Biochemist: The target is a Streptococcus tail assembly chaperone: MQLTINDKTYEVRFGVKFVRAMDEKYRLNSNGVEFGAGLEATAGFLLNQKITTLADYLYYGTITEKPRPSQNDIDDYLDTVEDIEAVFNEVVAELEASNASKLYIAKAKKEILANQA

The starting nanobody is: EVQLVESGGGLVQPGGSLRLSCAASGRTDNIFIMGWFRQAPGKGRELVASIGLLFGSTYYPDSVEGRFTISRDNAKRMVYLQMNSLRAEDTAVYYCAAFRFDPDGGVIEYWGQGTQVTVSS

Backbone model:
Amino acid sequence: MQLTINDKTYEVRFGVKFVRAMDEKYRLNSNGVEFGAGLEATAGFLLNQKITTLADYLYYGTITEKPRPSQNDIDDYLDTVEDIEAVFNEVVAELEASNASKLYIAKAKKEILANQA
Amino acid sequence: EVQLVESGGGLVQPGGSLRLSCAASGRTDNIFIMGWFRQAPGKGRELVASIGLLFGSTYYPDSVEGRFTISRDNAKRMVYLQMNSLRAEDTAVYYCAAFRFDPDGGVIEYWGQGTQVTVSS
């Protein structure tokens, strides 16, 4: 998946480096529980179309780029994009295609469907 | 908002067993881990078991390993703690807890009211 920001094109990749970066941001360390829970904690937010979660997925999905877009660049992109739902759908499709993330997203979809009954 | 209600505590002799239950209600979507904690009088609260809700991964501290088992039933929105070979030092108030991240990185914790477990001859 590609982003174009200020006439620069960035690759969005949901590989192991992305998963590791998400686990570092979403690290539970409370009351003796220590757990890096990036995709476990956030996949449901993404599937429920939480915009700040989309921003994180794009930001950490560009972690391998040089130069890399800033968080502000990602936020501004999302504020101005014509079809935000298409961006959500494309991110979900890329997560489903990646070995590092596809089991997480598949399980999260099942949990959401089970809880909506 | 998430509400957690524990049940199953009581008085038991050393070597006995109890099964605790935790019923979750409200908005339970995006909770990624649940656990059981205990607090004895005059002591801090400590983790005794946790379970990840996507893959069922469990964790136990050494003090309860092999004696306690956490399990869940997602359809019933229940988490259980089976406690076997109970000892006097297991006497405590047991709390169910659930954890969610705020998308901005904060941790949101939900706690039950607690259920008393007393192990006494």

Where is the site?

Structural biologist: It spans the target's strands and loops from Tyr26 to Ala37, a mostly helical stretch from Glu40 to Asp56, and helical residues from Leu103 to Asn115. Nanobody numbering is sequential, not Kabat or IMGT. All structures and outcomes are computed, so every verdict on binding is a prediction and none is a measurement. The starting design, our current lead, has no dependable pose.

Biochemist: What does Glu109Tyr do in the nanobody's CDR3?

Structural biologist: It is predicted to weaken binding. An aromatic ring replaces an acid, but neither version docks reliably, so contacts cannot explain the result.

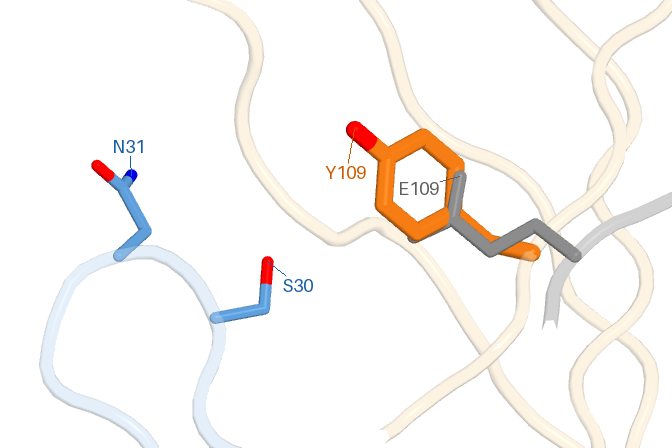
Glu109Tyr near target Ser30 and Asn31, with the old side chain gray, the new one orange and target residues blue. Throughout, dashed lines are the polar contacts of just the one model drawn; the text follows the consensus of the predictions, so the two can differ.

Biochemist: And Pro103Tyr/Val107Leu/Glu109Ser, all in CDR3?

Structural biologist: The calculation disfavors the set. It removes a rigid proline and a charge while enlarging a hydrophobic side chain. The pose stays uncertain, and no single substitution can be blamed.

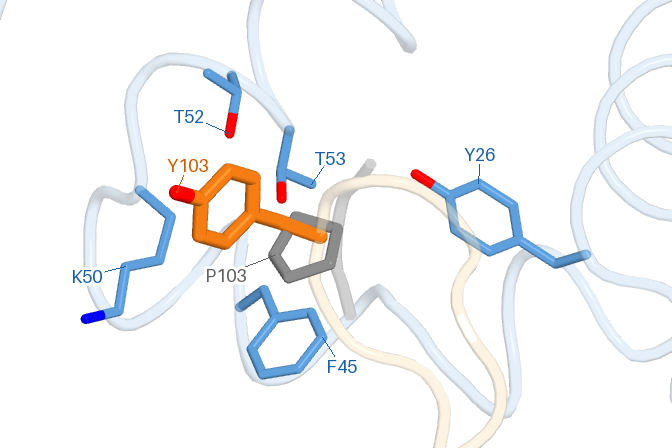
Pro103Tyr near target Tyr26, Phe45 and Lys50.

Biochemist: What about Phe32Met/Leu54Thr/Phe99Trp/Phe101Val, across all three CDRs?

Structural biologist: Predicted binding is essentially unchanged. Reshaping these hydrophobic positions produces no settled interface, so the starting design stays.

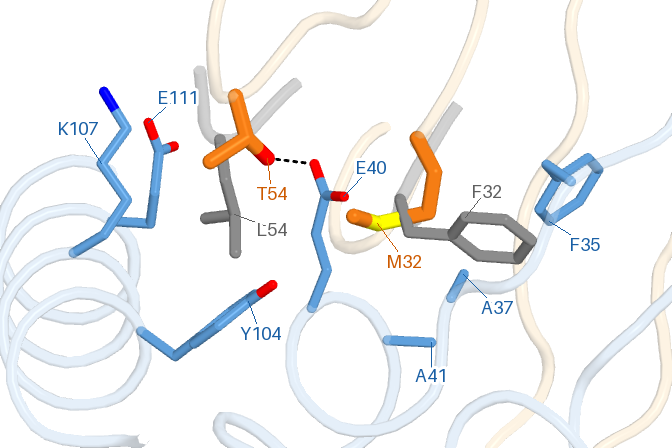
Leu54Thr and Phe32Met near target Phe35, Glu40 and Tyr104.

Biochemist: How does Asp29Glu/Leu53Gln/Pro103Ser/Asp104Tyr fare?

Structural biologist: The calculation is indifferent to it. CDR1 keeps an acid, CDR2 gains a polar group and CDR3 trades proline and an acid for hydroxyl-bearing residues, yet placement remains unresolved.

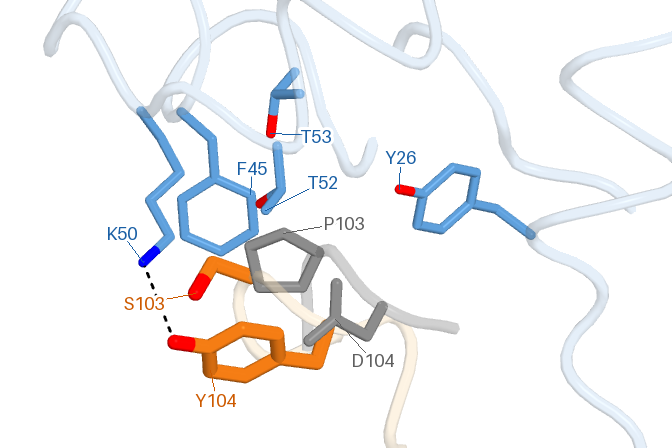
Pro103Ser and Asp104Tyr near target Tyr26, Phe45 and Lys50.

Biochemist: And Gly105Phe in CDR3?

Structural biologist: That is predicted to impair binding. Losing glycine may restrict the loop, though without a trustworthy pose this is a guess.

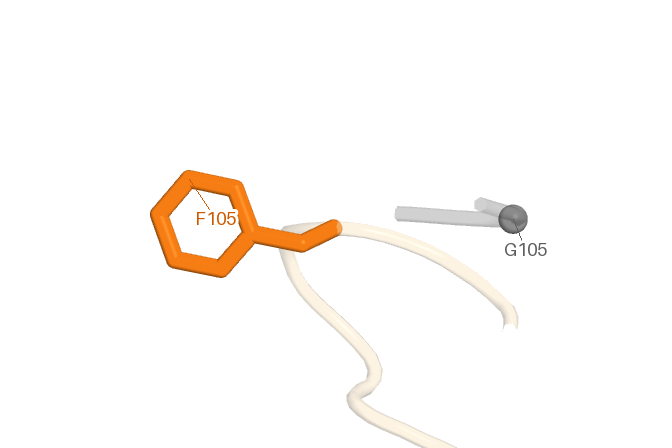
Gly105Phe, with the old binder laid onto the new pose and no target residue near enough to draw.

Biochemist: What happens with Phe55Met in CDR2?

Structural biologist: It is predicted to strengthen binding and becomes the current lead. A defined pose emerges, with Met55 against target Glu40, Leu103, Tyr104 and Lys107, and a backbone hydrogen bond to Glu40. A flexible chain may fit against these helices more easily than a rigid ring.

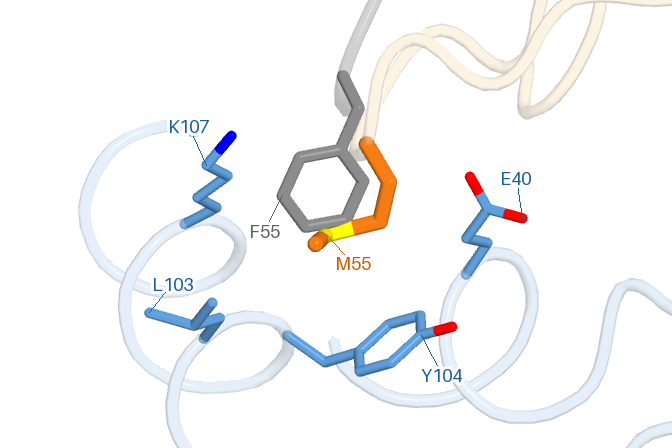
Phe55Met beside target Glu40, Leu103, Tyr104 and Lys107.

Biochemist: On that background, what of Asp29Gln/Asn30Ile/Leu54Trp/Ser57Leu, in CDR1 and CDR2?

Structural biologist: The calculation strongly disfavors it, and the pose becomes unreliable again. In the current lead, Asn30 rests on target Phe45, and Leu54 nestles among target Glu40, Tyr104, Lys107 and Ala108. Positions 29 and 57 only graze the target. Tryptophan might crowd the Leu54 site, but this round cannot isolate that.

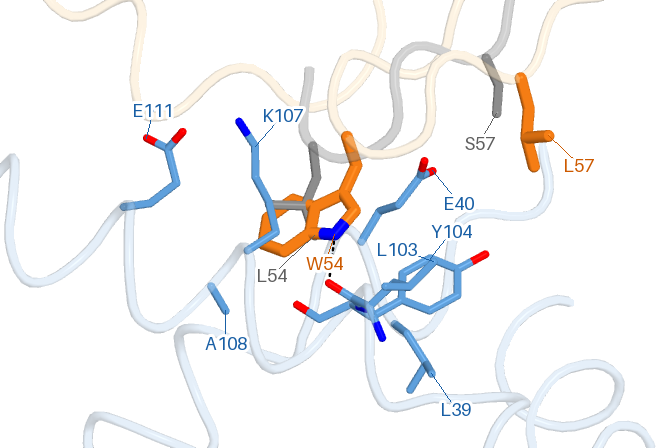
Leu54Trp and Ser57Leu near target Glu40, Tyr104, Lys107 and Ala108.

Biochemist: How about Gly52Arg in CDR2?

Structural biologist: Binding is predicted to improve, so it is carried forward. Glycine hardly reaches target Phe35 and Glu40, whereas arginine forms a salt bridge with Glu40 and a hydrogen bond to the target's Gly36 backbone. A long, positive side chain seems well matched to that acid. Meanwhile, binder Phe101 gains target Thr42, and binder Phe99 leaves target Leu28.

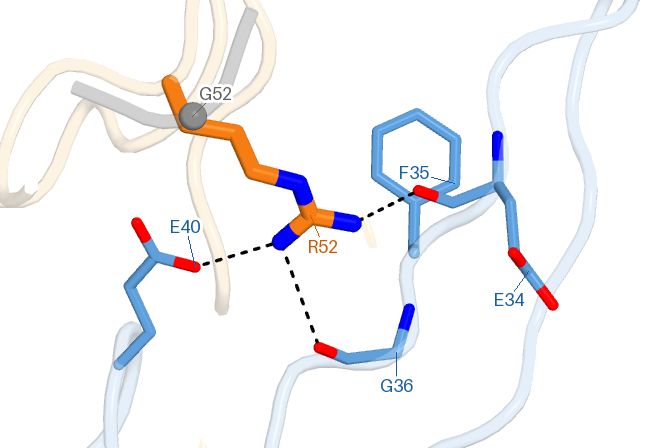
Gly52Arg beside target Phe35, Gly36 and Glu40.

Biochemist: What does Asn30Tyr do in CDR1?

Structural biologist: It leaves predicted binding about level and is not kept. Tyrosine retains asparagine's contact with target Phe45, adds Gly44 and hydrogen-bonds to Asn48. Other contacts shift both ways, including binder Met55 losing target Glu40, so gains and losses may cancel.

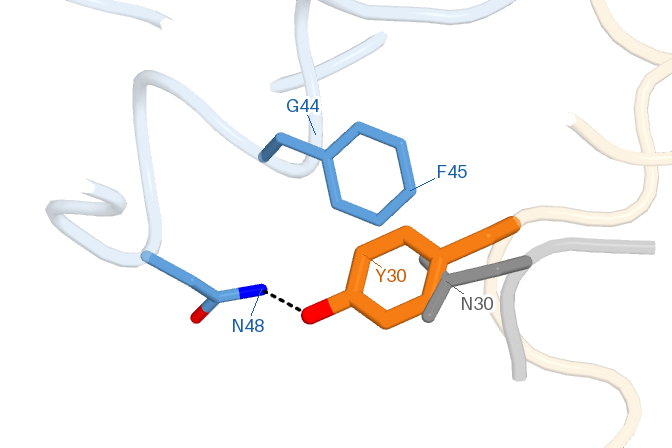
Asn30Tyr beside target Gly44, Phe45 and Asn48.

Biochemist: And Leu54Lys in CDR2?

Structural biologist: It is predicted to weaken binding sharply. Lysine makes a salt bridge with target Glu111 and a backbone hydrogen bond to target Lys107, but gives up leucine's packing against Glu40, Tyr104, Lys107, Ala108 and Glu111. Binder Asn30 also loses target Phe45. Apparently a charge pair cannot replace a snug hydrophobic fit here.

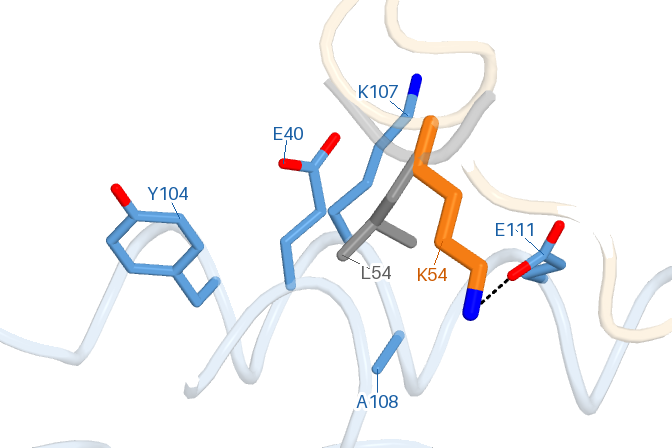
Leu54Lys near target Glu40, Tyr104, Lys107, Ala108 and Glu111.

Biochemist: What about Asn30Gly?

Structural biologist: The calculation registers little difference, and the current lead stands. The contact with target Phe45 disappears, and binder Phe32 and Phe37 lose target Phe35 and Val33, respectively. With glycine and tyrosine both neutral, position 30 appears tolerant.

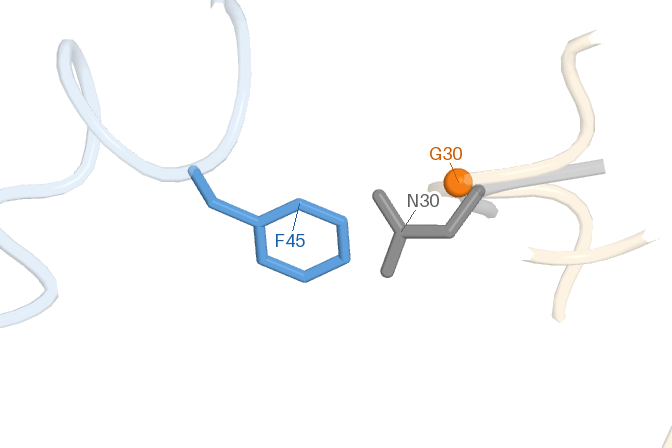
Asn30Gly near target Phe45.

Biochemist: And Phe101Tyr in CDR3?

Structural biologist: Predicted binding stays about the same, so phenylalanine remains. Both rings lie against target Tyr26, Ala41 and Thr42, with tyrosine exchanging Ala37 for Phe45. The hydroxyl finds no hydrogen bond on the target, and some contacts elsewhere lapse, including binder Glu109's bond to target Asn31.

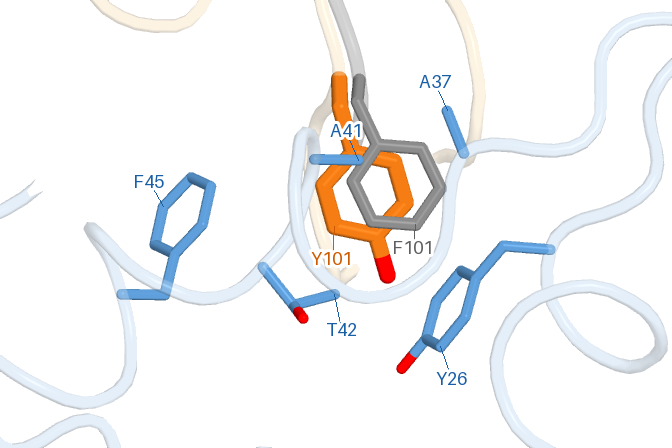
Phe101Tyr among target Tyr26, Ala37, Ala41, Thr42 and Phe45.

Biochemist: How does Val107Leu fare alone?

Structural biologist: The calculation favors it, and it joins the current lead. Both residues touch target Leu28 from CDR3, but the longer leucine may seat the loop better. Binder Phe99 regains Leu28, while binder Arg52 and Phe32 pick up target Phe35 and Glu40, respectively. Binder Met55 lets go of Glu40, and Phe101 of target Thr42. This same substitution was in an earlier disfavored set, which shows how little a group says about each member.

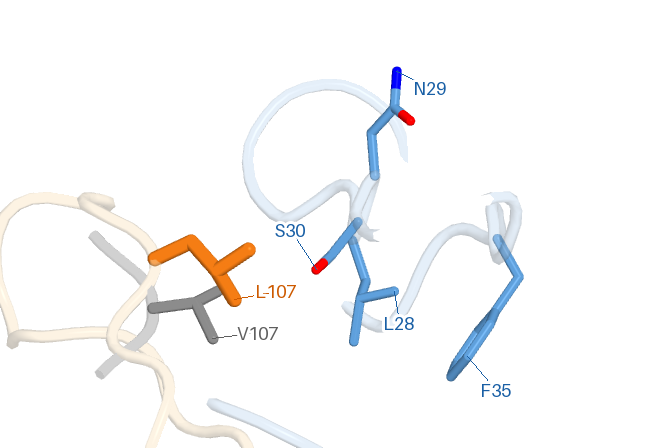
Val107Leu near target Leu28, Ser30 and Phe35.

Biochemist: What about Ile33Leu/Arg52Val/Met55Glu/Phe99Arg?

Structural biologist: It is predicted to impair binding severely, and no reliable pose survives. In the current lead, Ile33 touches target Phe35, Arg52 pairs with target Glu40, Met55 lies on target Tyr104 and Lys107, and Phe99 meets target Leu28 and Ser30. Removing the salt bridge while charging two hydrophobic positions is a plausible cause, though the shares are unknown.

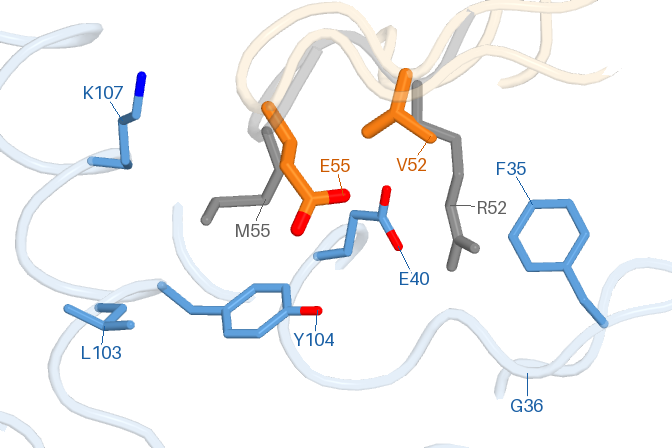
Met55Glu and Arg52Val near target Phe35, Glu40, Tyr104 and Lys107, with the variant laid onto the earlier design's pose.

Biochemist: And Asn30Tyr/Arg52Gly/Met55Leu?

Structural biologist: This round is heavily disfavored by the calculation. Tyr30 again reaches target Gly44, Phe45 and Asn48, and Leu55 keeps methionine's partners, target Tyr104 and Lys107. Gly52, however, loses target Phe35 and the Glu40 salt bridge, and binder Pro103 slips off target Lys50. Since arginine was favored alone, its removal is the likeliest cause.

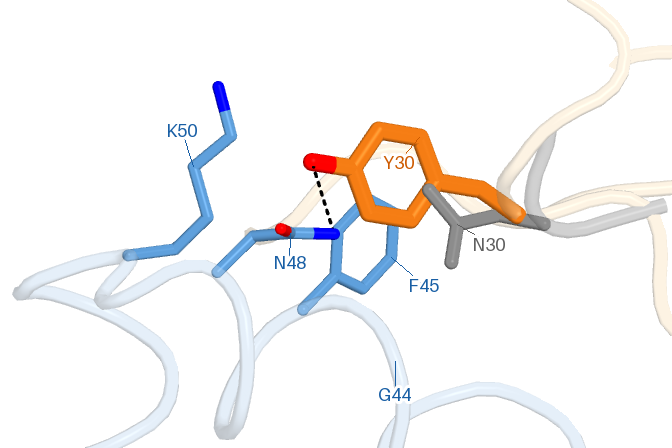
Asn30Tyr near target Gly44, Phe45, Asn48 and Lys50.

Biochemist: What comes of Phe101Met/Gly105Ile/Glu109Ser in CDR3?

Structural biologist: Binding is predicted to weaken greatly. Met101 keeps target Tyr26, Leu28 and Ala41, trading Arg27 for Phe45. Ile105 loses glycine's faint touch on Tyr26, and Ser109 lacks glutamate's hydrogen bond to target Ser30. Binder Phe32 and Phe37 also shed contacts. A new salt bridge from binder Asp104 to target Lys50 evidently does not compensate.

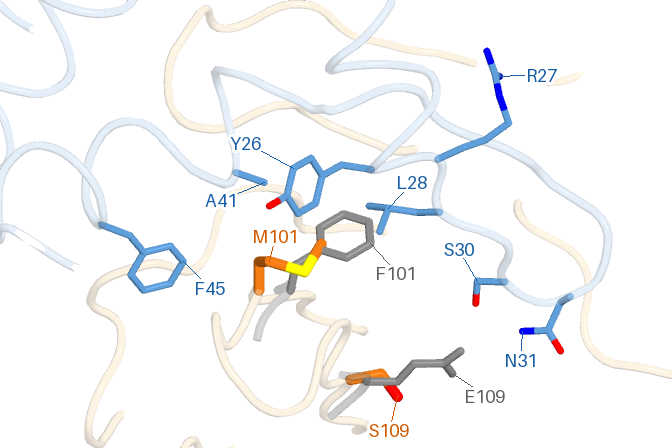
Phe101Met and Glu109Ser near target Tyr26, Leu28, Ser30 and Ala41.

Biochemist: And Asn30Tyr/Met55Leu/Asp102Thr?

Structural biologist: The set is predicted to strengthen binding and becomes the current lead. Tyr30 adds target Gly44 and the Asn48 hydrogen bond, while Leu55 holds target Tyr104 but not Lys107. In CDR3, Thr102 only skims target Tyr26 and Phe45, as aspartate did, so contacts do not single out a cause. The contrast with Asn30Tyr/Arg52Gly/Met55Leu supports keeping Arg52, although position 102 differs too.

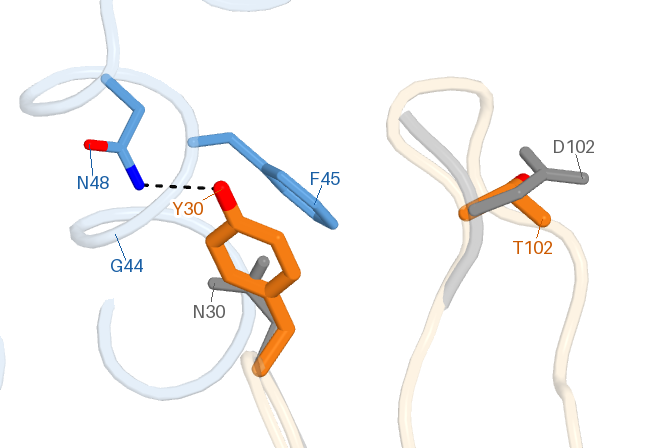
Asn30Tyr and Asp102Thr, with target Gly44, Phe45 and Asn48.

Biochemist: What about Asp29Leu/Gly56Ser/Pro103Leu/Gly106Thr?

Structural biologist: Favored by the calculation, these substitutions are all carried forward. Leu103 keeps proline's backbone hydrogen bond to target Tyr26 and packing on target Phe45, and adds target Lys50. Leu29 brushes target Asn48 and Ile112 as well as Asn115, and binder Leu55 recovers target Lys107. Positions 56 and 106 have no lasting contact before or after. Extra nonpolar contact may help, but the credit belongs to the group.

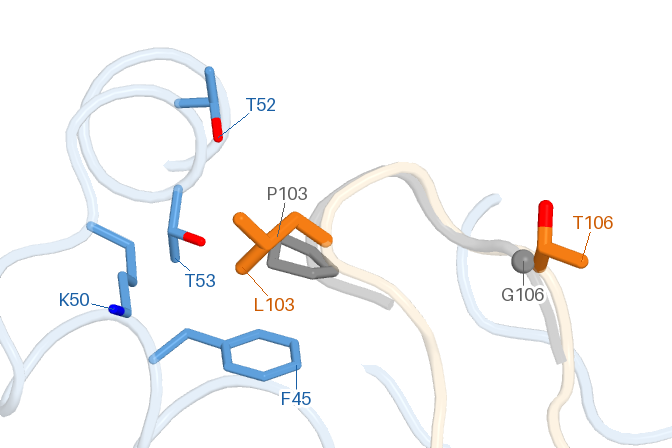
Pro103Leu and Gly106Thr near target Phe45, Lys50, Thr52 and Thr53.

Biochemist: Which design is best overall?

Structural biologist: That one, with a confidently modelled interface and predicted binding far stronger than at the start. It carries Asp29Leu/Asn30Tyr/Gly52Arg/Phe55Leu/Gly56Ser/Asp102Thr/Pro103Leu/Gly106Thr/Val107Leu.

Its sequence is: EVQLVESGGGLVQPGGSLRLSCAASGRTLYIFIMGWFRQAPGKGRELVASIRLLLSSTYYPDSVEGRFTISRDNAKRMVYLQMNSLRAEDTAVYYCAAFRFTLDGTLIEYWGQGTQVTVSS

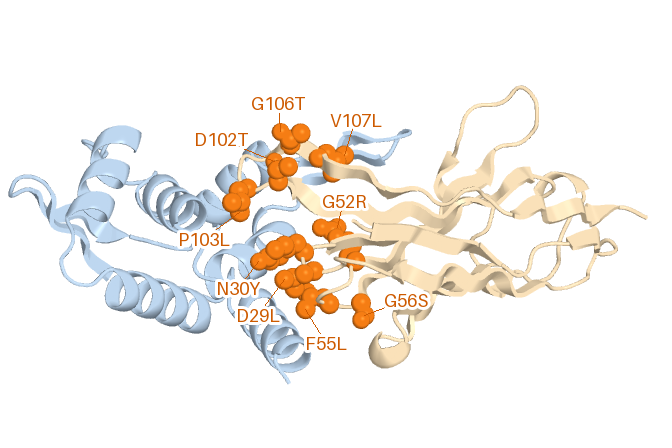
The final complex, with the target pale blue, the binder pale orange and side chains that differ from the start as orange spheres.

Biochemist: So what does this target want from a binder?

Structural biologist: The predictions favor broad hydrophobic packing with a well-placed charge. In CDR2, that means arginine at 52 for target Glu40, leucine at 54 against target Tyr104, Lys107 and Ala108, and methionine or leucine beside it at 55.

In CDR3, they favor leucine at 107 on target Leu28, alongside Phe99 and an aromatic ring at 101 by target Tyr26 and Ala41. Binder Leu103 covers target Phe45 and Lys50, and binder Glu109 bonds to target Ser30, though neither contact is tested alone. From CDR1, Phe32 and Ile33 meet target Phe35, while position 30 is permissive. Framework residues Phe37, Arg45, Leu47 and Trp111 cover the target's Asn31 and Val33 between them.

The predictions argue against removing Arg52 or trading Leu54's packing for a charge. More tentatively, avoid charging positions 55 and 99, putting bulk at 105 or replacing Glu109, since that evidence comes from grouped substitutions or uncertain poses.